Biochemist: The target is a caspase-1-like protein from Osmeridae, possibly a single domain of it: MAASELKGVRTQFVERVSKAVMDQLLDYLEDERVLITAEVEEIKEEHRQRAEKARHIIDAVLRKGDAACDKFLTSFQTIDGTLYNELQLRPRPV

The starting design is a 94-residue minibinder: SKLRLLILAAKYYQRLRELRRKGRRFSEREERLIERLRRYYRRYHAYLYYYNYRRIQGEPVTEEEAYEYAKRKISGADDEDLLRAVREAEEILN

Structure prediction before any mutation:
């Protein structure tokens, strides 16, 4: 469910997400233990271009299964609710 | 304002986490500060979650409502501790 939803917006996420939002997502996902420190370091240091970084974040989350994707979508709504809504993702209740 | 202090605390937490990732070692006192800041980081995200969810639903929401929600959701130290934590973080980061 969450994984299919996330996969459905992959292209738009990559095209539209800002570097600032990605930095916030990475820190939040690490704090929530969706990504480990080594993964966050790799993405920050190895993928400096915005779109490439976005691809690596979303693909890393997709590989981790539906629960990780659900946490990602909650984080995404929290951090950039405007873009989240524009991608027509299902609102996640408080 | 109190919201501005909360935002600063969250940003300082993120910066301190980044320094740790890059090898900065912190004293025991500094580590306790980082734990205090984590609470404010989590509170700020509770603030954002509530604020953005209400906006996605097309419901009016004020910053004050979202701030009060966040305080209830992530309870703990008062606004005086928030100010002190921000000041202590600035001493480390300057």
């Amino acid at each position: 469910m969450a994984a299919s939803e996330l996969k459905g917006v992959r292209t738009q996420f990559v095209e539209r997400v800002s570097k600032a939002v990605m930095d916030q997502l990475l820190d939040y996902l690490e704090d929530e233990r969706v990504l480990i420190t080594a993964e966050v370091e790799e993405i920050k240091e190895e993928h400096r271009q915005r779109a490439e970084k976005a691809r690596h974040i979303i693909d890393a989350v997709l590989r981790k299964g539906d629960a990780a994707c659900d946490k990602f979508l909650t984080s995404f709504q929290t951090i950039d609710g405007t873009l989240y809504n524009e991608l027509q993702l299902r609102p996640r209740p408080v | 304002s109190k919201l501005r202090l909360l935002i600063l605390a969250a940003k300082y937490y993120q910066r301190l986490r980044e320094l740790r990732r890059k090898g900065r070692r912190f004293s025991e006192r500094e580590e306790r500060l980082i734990e205090r800041l984590r609470r404010y980081y989590r509170r700020y995200h509770a603030y954002l979650y509530y604020y953005n969810y209400r906006r996605i639903q097309g419901e009016p929401v004020t910053e004050e409502e979202a701030y009060e929600y966040a305080k209830r959701k992530i309870s703990g130290a008062d606004d005086e501790d928030l100010l002190r934590a921000v000041r202590e973080a600035e001493e480390i980061l300057n």

The structures and binding effects here are all computed rather than measured, so they may be mistaken.

In the first round, what do the binder substitutions Tyr49→Arg and Tyr50→Val do?

Structural biologist: The pair is expected to enhance affinity greatly and becomes the reference, the design to beat. On the binder's second helix, Arg49 keeps the tyrosine's hydrogen bond to the backbone of target Pro93 and still rests against Thr74 and Val94, though it gives up packing on Thr78 and Pro93. Val50 settles against target Val94, which Tyr50 only grazed. That nonpolar fit may help, but the two effects can't be separated.

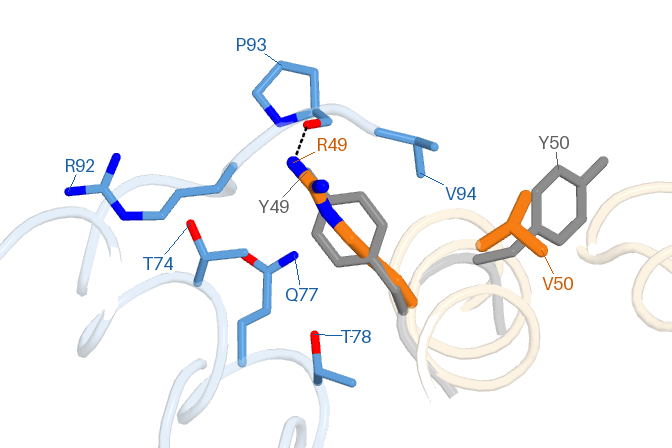
Tyr49→Arg and Tyr50→Val near target Thr74, Thr78, Pro93 and Val94, with old side chains gray, new ones orange and target residues blue. The close-ups each come from a single predicted structure, whose polar contacts are dashed; the text counts only contacts that most of the models share.

Biochemist: How about Arg21→His, Leu48→Gln and Arg49→Val?

Structural biologist: They score far below the reference, and no reliable complex emerges. Arg21, on the first helix, forms salt bridges with target Asp27 and Glu30, which a shorter, mostly neutral histidine would struggle to keep. Leu48's packing on target Thr78 and Arg49's contacts are also at stake.

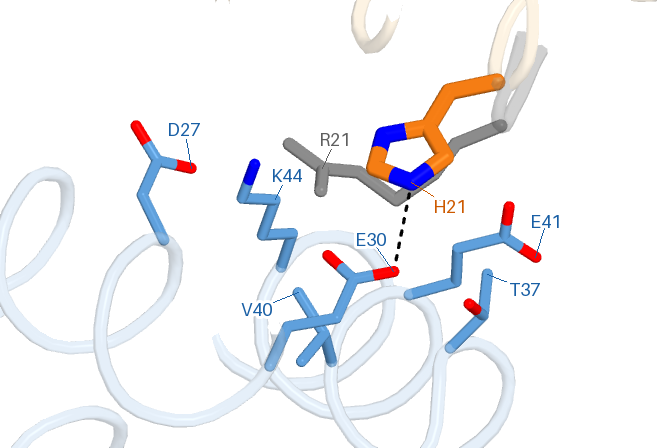
Arg21→His, shown with target Asp27, Glu30, Thr37 and Lys44.

Biochemist: And His45→Arg with Asn52→Tyr?

Structural biologist: A large drop in affinity is predicted, with the binder's placement uncertain. In the reference, His45 lies against target Tyr28 and Thr78, and Asn52 hydrogen-bonds to the Thr78 backbone. Both replacements are bigger, and this round can't tell which causes the trouble.

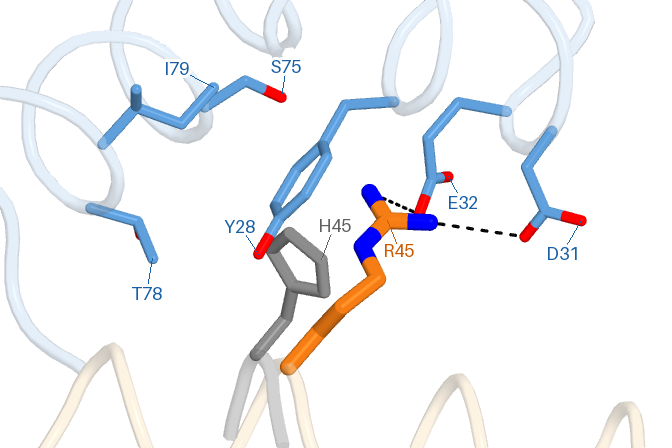
His45→Arg amid target Tyr28, Asp31, Glu32 and Thr78.

Biochemist: What comes of Glu18→Tyr, Lys22→Arg and Ile92→Ala?

Structural biologist: This set scores below the reference. Tyr18 loses the glutamate's salt bridge to target Lys44 and finds no lasting partner, while Arg22 turns a faint contact with target Glu45 into a salt bridge. The trade may be a poor one, or shrinking Ile92, away from the interface on the fourth helix, may loosen the binder's fold.

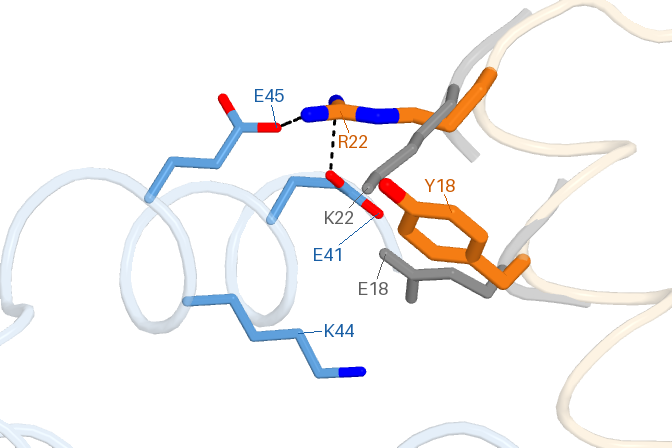
Glu18→Tyr and Lys22→Arg opposite target Glu41, Lys44 and Glu45.

Biochemist: Suppose we make Tyr41→Lys, Arg49→Tyr and Tyr53→Ile.

Structural biologist: That is expected to reduce affinity sharply, and it yields no dependable pose. Besides undoing Arg49, it removes two well-connected rings. Tyr41 hydrogen-bonds to the backbone of target Tyr28 and packs against that residue and Asp31, while Tyr53 lies along the target's tail, from Pro91 to Val94.

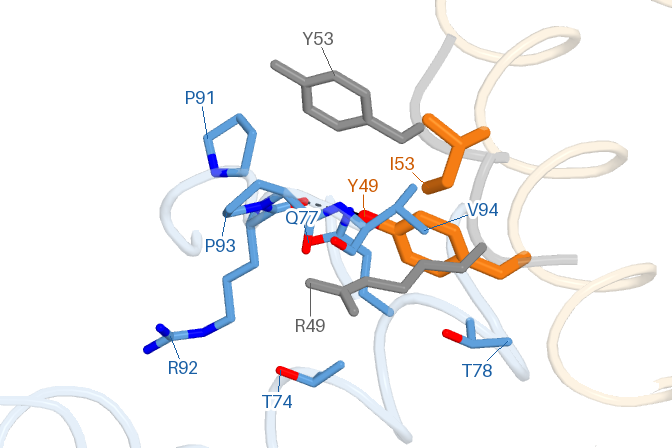
Arg49→Tyr and Tyr53→Ile beside target Thr74, Thr78 and Pro91 through Val94.

Biochemist: Where do Arg17→Phe, Glu18→Phe and Arg38→Lys land?

Structural biologist: Far below the reference, without a convincing docked arrangement. Phenylalanines can't replace the salt bridges from Arg17 to target Glu30 and Asp31, or from Glu18 to target Lys44. Lys38 keeps its charge but might pair less well with Asp31. This charged face probably suits greasy rings poorly.

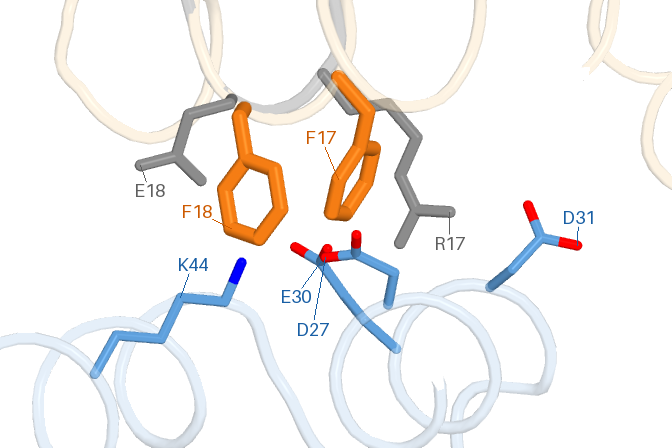
Arg17→Phe and Glu18→Phe, laid onto the earlier design's pose, with target Asp27, Glu30, Asp31 and Lys44.

Biochemist: What about His45→Val, Arg49→Ala and Gln57→Met?

Structural biologist: These score above the reference and are carried forward as the new one. Met57 packs against target Pro91, which glutamine hardly reached, and a flexible nonpolar chain suits a proline ring. Val45 holds on to target Tyr28 but not Thr78, Ala49 loses the hydrogen bond to target Pro93, and binder Tyr41 stops packing on Tyr28. With so much given up, the contacts explain the gain only partly.

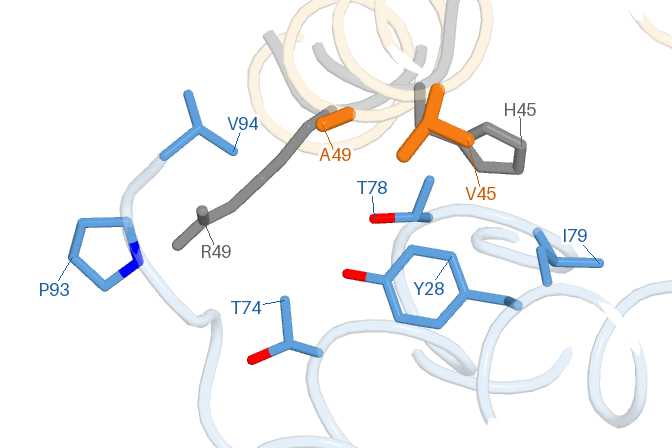
Arg49→Ala and His45→Val near target Tyr28, Thr74, Thr78 and Val94.

Biochemist: How do Arg38→Ile, Tyr41→Thr and Arg55→Tyr fare?

Structural biologist: Predicted affinity falls steeply. Ile38 and Thr41 lose steady contact, removing a salt bridge to target Asp31 and the bond to the Tyr28 backbone. Tyr55 merely brushes target Asn85, whereas Arg55 hydrogen-bonded to Thr82. Binder Tyr13 also lets go of Asp31, suggesting the disruption spreads to the first helix.

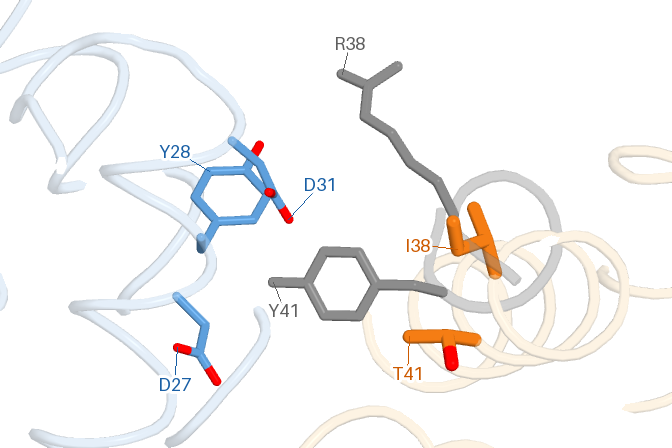
Tyr41→Thr and Arg38→Ile facing target Asp27, Tyr28 and Asp31.

Biochemist: What does Tyr53→Trp do alone?

Structural biologist: It scores far below the reference. Tryptophan reaches target Gln77 and keeps Pro91 and Val94, but loses Arg92 and Pro93. Binder Tyr69 gains a hydrogen bond to the Val94 backbone, while Asn52, Arg55 and Ile56 lose contacts with target Gly81, Thr82 and Gln77, respectively. I infer that the larger ring unsettles its neighbours' fit.

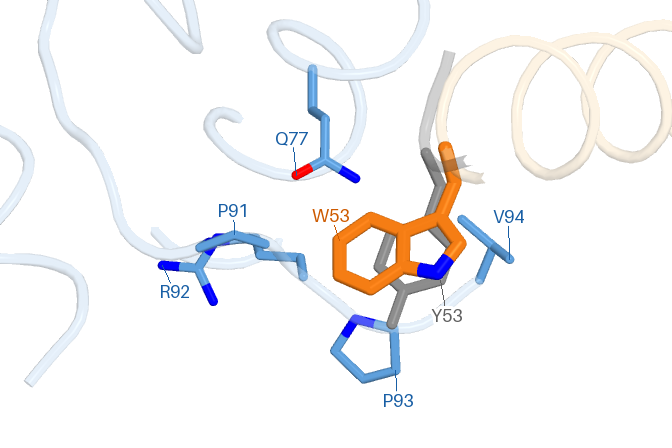
Tyr53→Trp against target Gln77 and Pro91 through Val94.

Biochemist: And Asn52→Gln together with Tyr53→Leu?

Structural biologist: The pair is expected to reduce affinity greatly, and the binding pose is unresolved. Glutamine's extra carbon could misplace the amide that bonds to the backbone of target Thr78, and leucine offers the tail less flat surface than tyrosine. Either could be responsible.

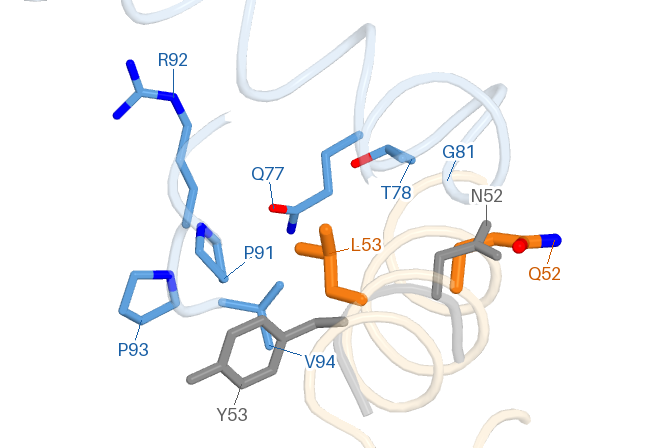
Tyr53→Leu and Asn52→Gln, laid onto the earlier design's pose, with target Thr78, Gly81 and Pro91 through Val94.

Biochemist: What happens with Tyr41→Glu and Leu48→Val?

Structural biologist: They score far below the reference, with no trustworthy model of the complex. Glu41 would put a negative charge where the ring meets target Asp31, inviting repulsion, and Val48 may be too short to cover target Thr78.

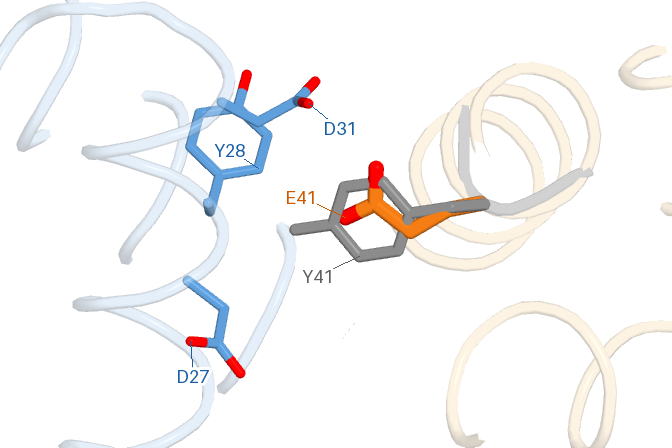
Tyr41→Glu, laid onto the earlier design's pose, by target Asp27, Tyr28 and Asp31.

Biochemist: How does Tyr41→Val with Asn52→His compare?

Structural biologist: Affinity is predicted to be much weaker, and the binder finds no clear position. Both original residues hydrogen-bond to the target's backbone, at Tyr28 and Thr78. Valine's side chain can't make such a bond, and histidine may fit awkwardly against target Gly81.

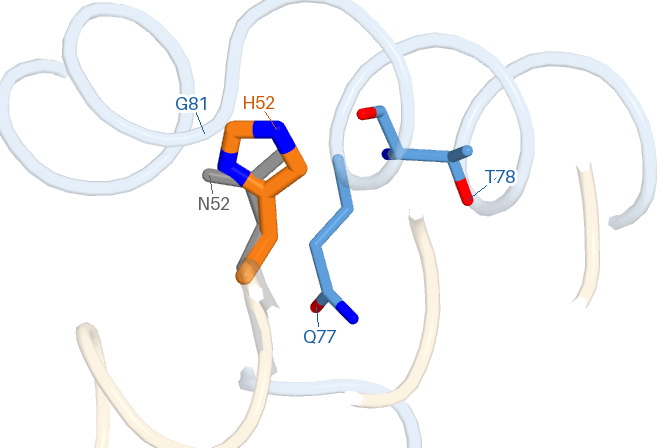
Asn52→His, laid onto the earlier design's pose, beside target Gln77, Thr78 and Gly81.

Biochemist: What of Arg43→Lys and Asn52→Tyr?

Structural biologist: That variant scores far below the reference and has no credible pose. Arg43 makes no stable target contact and lysine preserves its charge, so suspicion falls on Tyr52. Asparagine sits against target Gly81, where the helix backbone probably leaves little room for a ring.

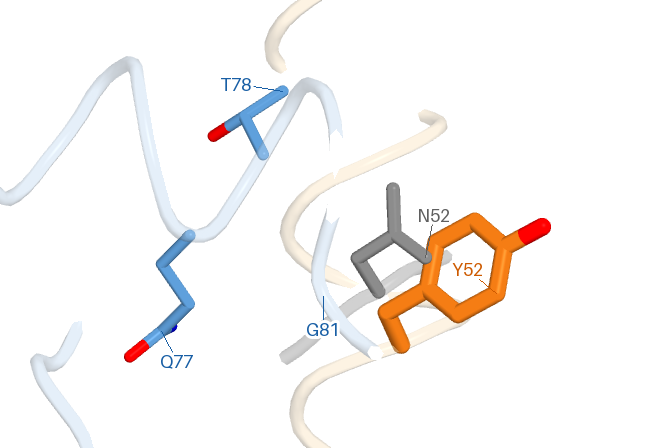
Asn52→Tyr next to target Gln77, Thr78 and Gly81.

Biochemist: And Val45→Arg by itself?

Structural biologist: It is expected to enhance affinity, so it becomes the reference. Arginine keeps the packing on target Tyr28 and adds salt bridges to Asp31 and Glu32, fitting a spot with an aromatic ring beside two acids. Binder Arg17 loses its bridge to Asp31, but Arg42 gains one, and Arg38 bonds to that residue's backbone. In hindsight, Tyr52 is the likelier problem in the third round, although the surrounding sequence differed.

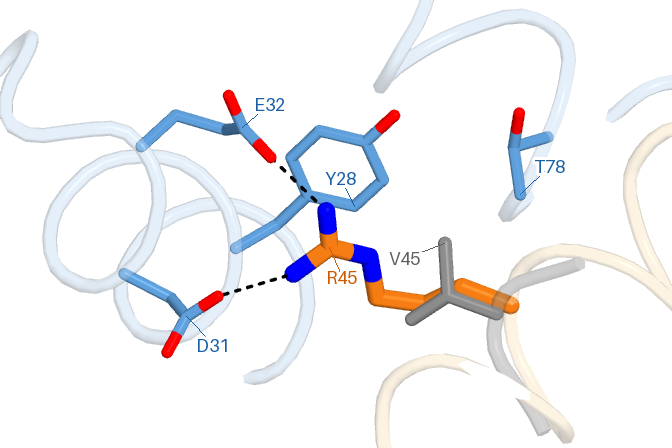
Val45→Arg among target Tyr28, Asp31, Glu32 and Thr78.

Biochemist: What is the effect of Gln14→Trp?

Structural biologist: It scores far below the reference. On the first helix, tryptophan still packs on and hydrogen-bonds to target Asp27, but the bond to Gln24 disappears. An amide can serve two polar partners, whereas the indole has a single donor. That loss may not explain so large a drop.

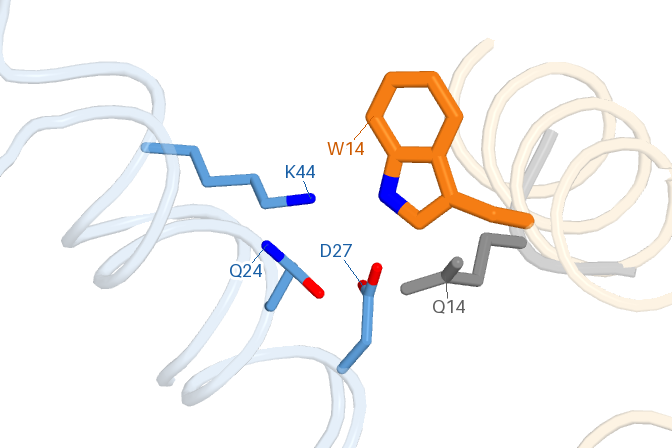
Gln14→Trp with target Gln24, Asp27 and Lys44.

Biochemist: And of Ile56→Ser?

Structural biologist: Serine is expected to reduce affinity substantially. Isoleucine nestles among target Gln77, Gly81, Asn85 and Pro91, while serine only skims the last two. Binder Asn52 leaves Gly81 and Gln14 loses its bond to Gln24, although Arg17 regains Asp31. Nonpolar bulk here seems to seat the binder between the target's helix and tail.

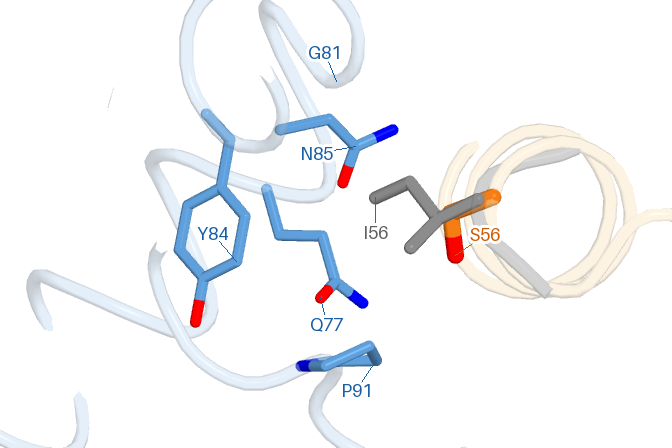
Ile56→Ser near target Gln77, Gly81, Asn85 and Pro91.

Biochemist: How do Val50→Tyr, Asn52→Tyr and Val86→Ile turn out?

Structural biologist: They score far below the reference. Tyr50 scarcely meets target Val94, and Tyr52 touches Gly81 but lacks the bond to the Thr78 backbone. Ile86, like the valine, stays off the interface. Binder Arg42 also loses its bridge to Asp31, and added packing by Tyr41 and Tyr69 apparently can't compensate.

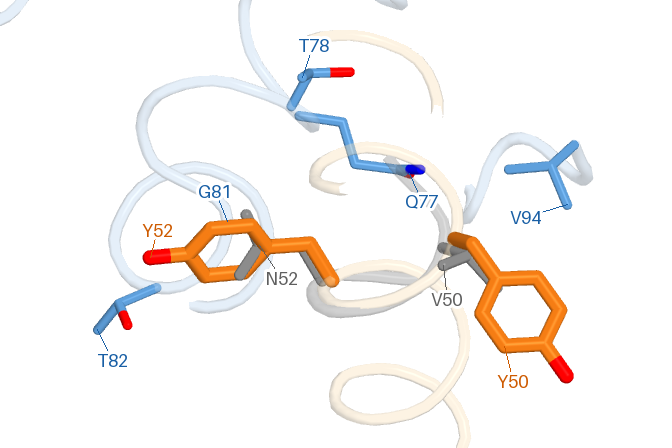
Asn52→Tyr and Val50→Tyr by target Thr78, Gly81 and Val94.

Biochemist: What about Tyr41→Ile and Arg45→Leu?

Structural biologist: Much lower affinity is predicted. Leu45 still packs on target Tyr28 but can't bridge to Asp31 or Glu32, and Ile41 loses hold of the target. Binder Tyr13 and Gln14 also drop their bonds to Asp31 and Gln24, so the whole polar network appears to loosen.

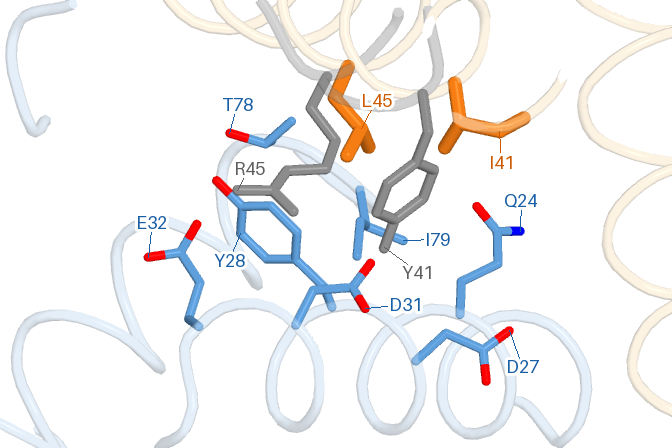
Arg45→Leu and Tyr41→Ile around target Gln24, Tyr28, Asp31 and Glu32.

Biochemist: Which design is best overall?

Structural biologist: The one from round fourteen, carrying His45→Arg, Tyr49→Ala, Tyr50→Val and Gln57→Met relative to the start. It scores far above the starting design, with a confidently modelled interface: SKLRLLILAAKYYQRLRELRRKGRRFSEREERLIERLRRYYRRYRAYLAVYNYRRIMGEPVTEEEAYEYAKRKISGADDEDLLRAVREAEEILN

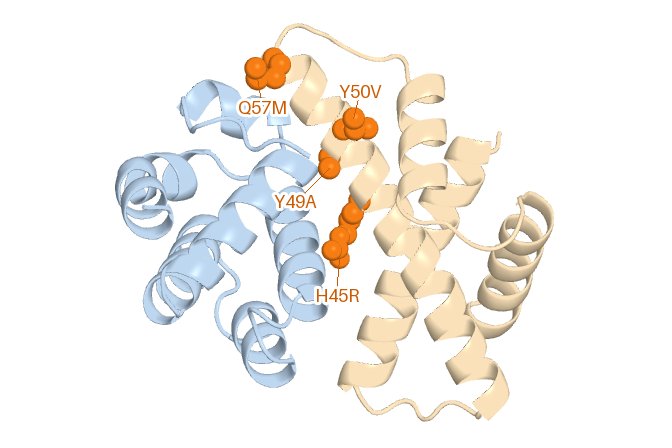
The whole final complex, with the target pale blue, the binder pale orange and side chains that differ from the start as orange spheres.

Biochemist: So what does this target want from a binder?

Structural biologist: The predictions favor positive and polar side chains over the target's acidic patch of Asp27, Glu30, Asp31 and Glu32. Binder arginines 17, 21, 38, 42 and 45 supply salt bridges, with the clearest evidence for Arg45. Tyr13 and Gln14 add hydrogen bonds, and Glu18 pairs with target Lys44.

They also favor keeping binder Tyr41 and Asn52, which bond to the target's backbone. Every variant replacing either scores far lower, though always with other substitutions present. Against target Thr78 and the tail, they favor well-sized packing from binder Leu48, Val50, Tyr53, Ile56 and Met57, while position 49 can be small.

The changes to avoid, on these predictions, are tryptophan at binder position 14 or 53, serine at 56 and, less directly, a ring at 52 or the removal of charges facing the acidic patch.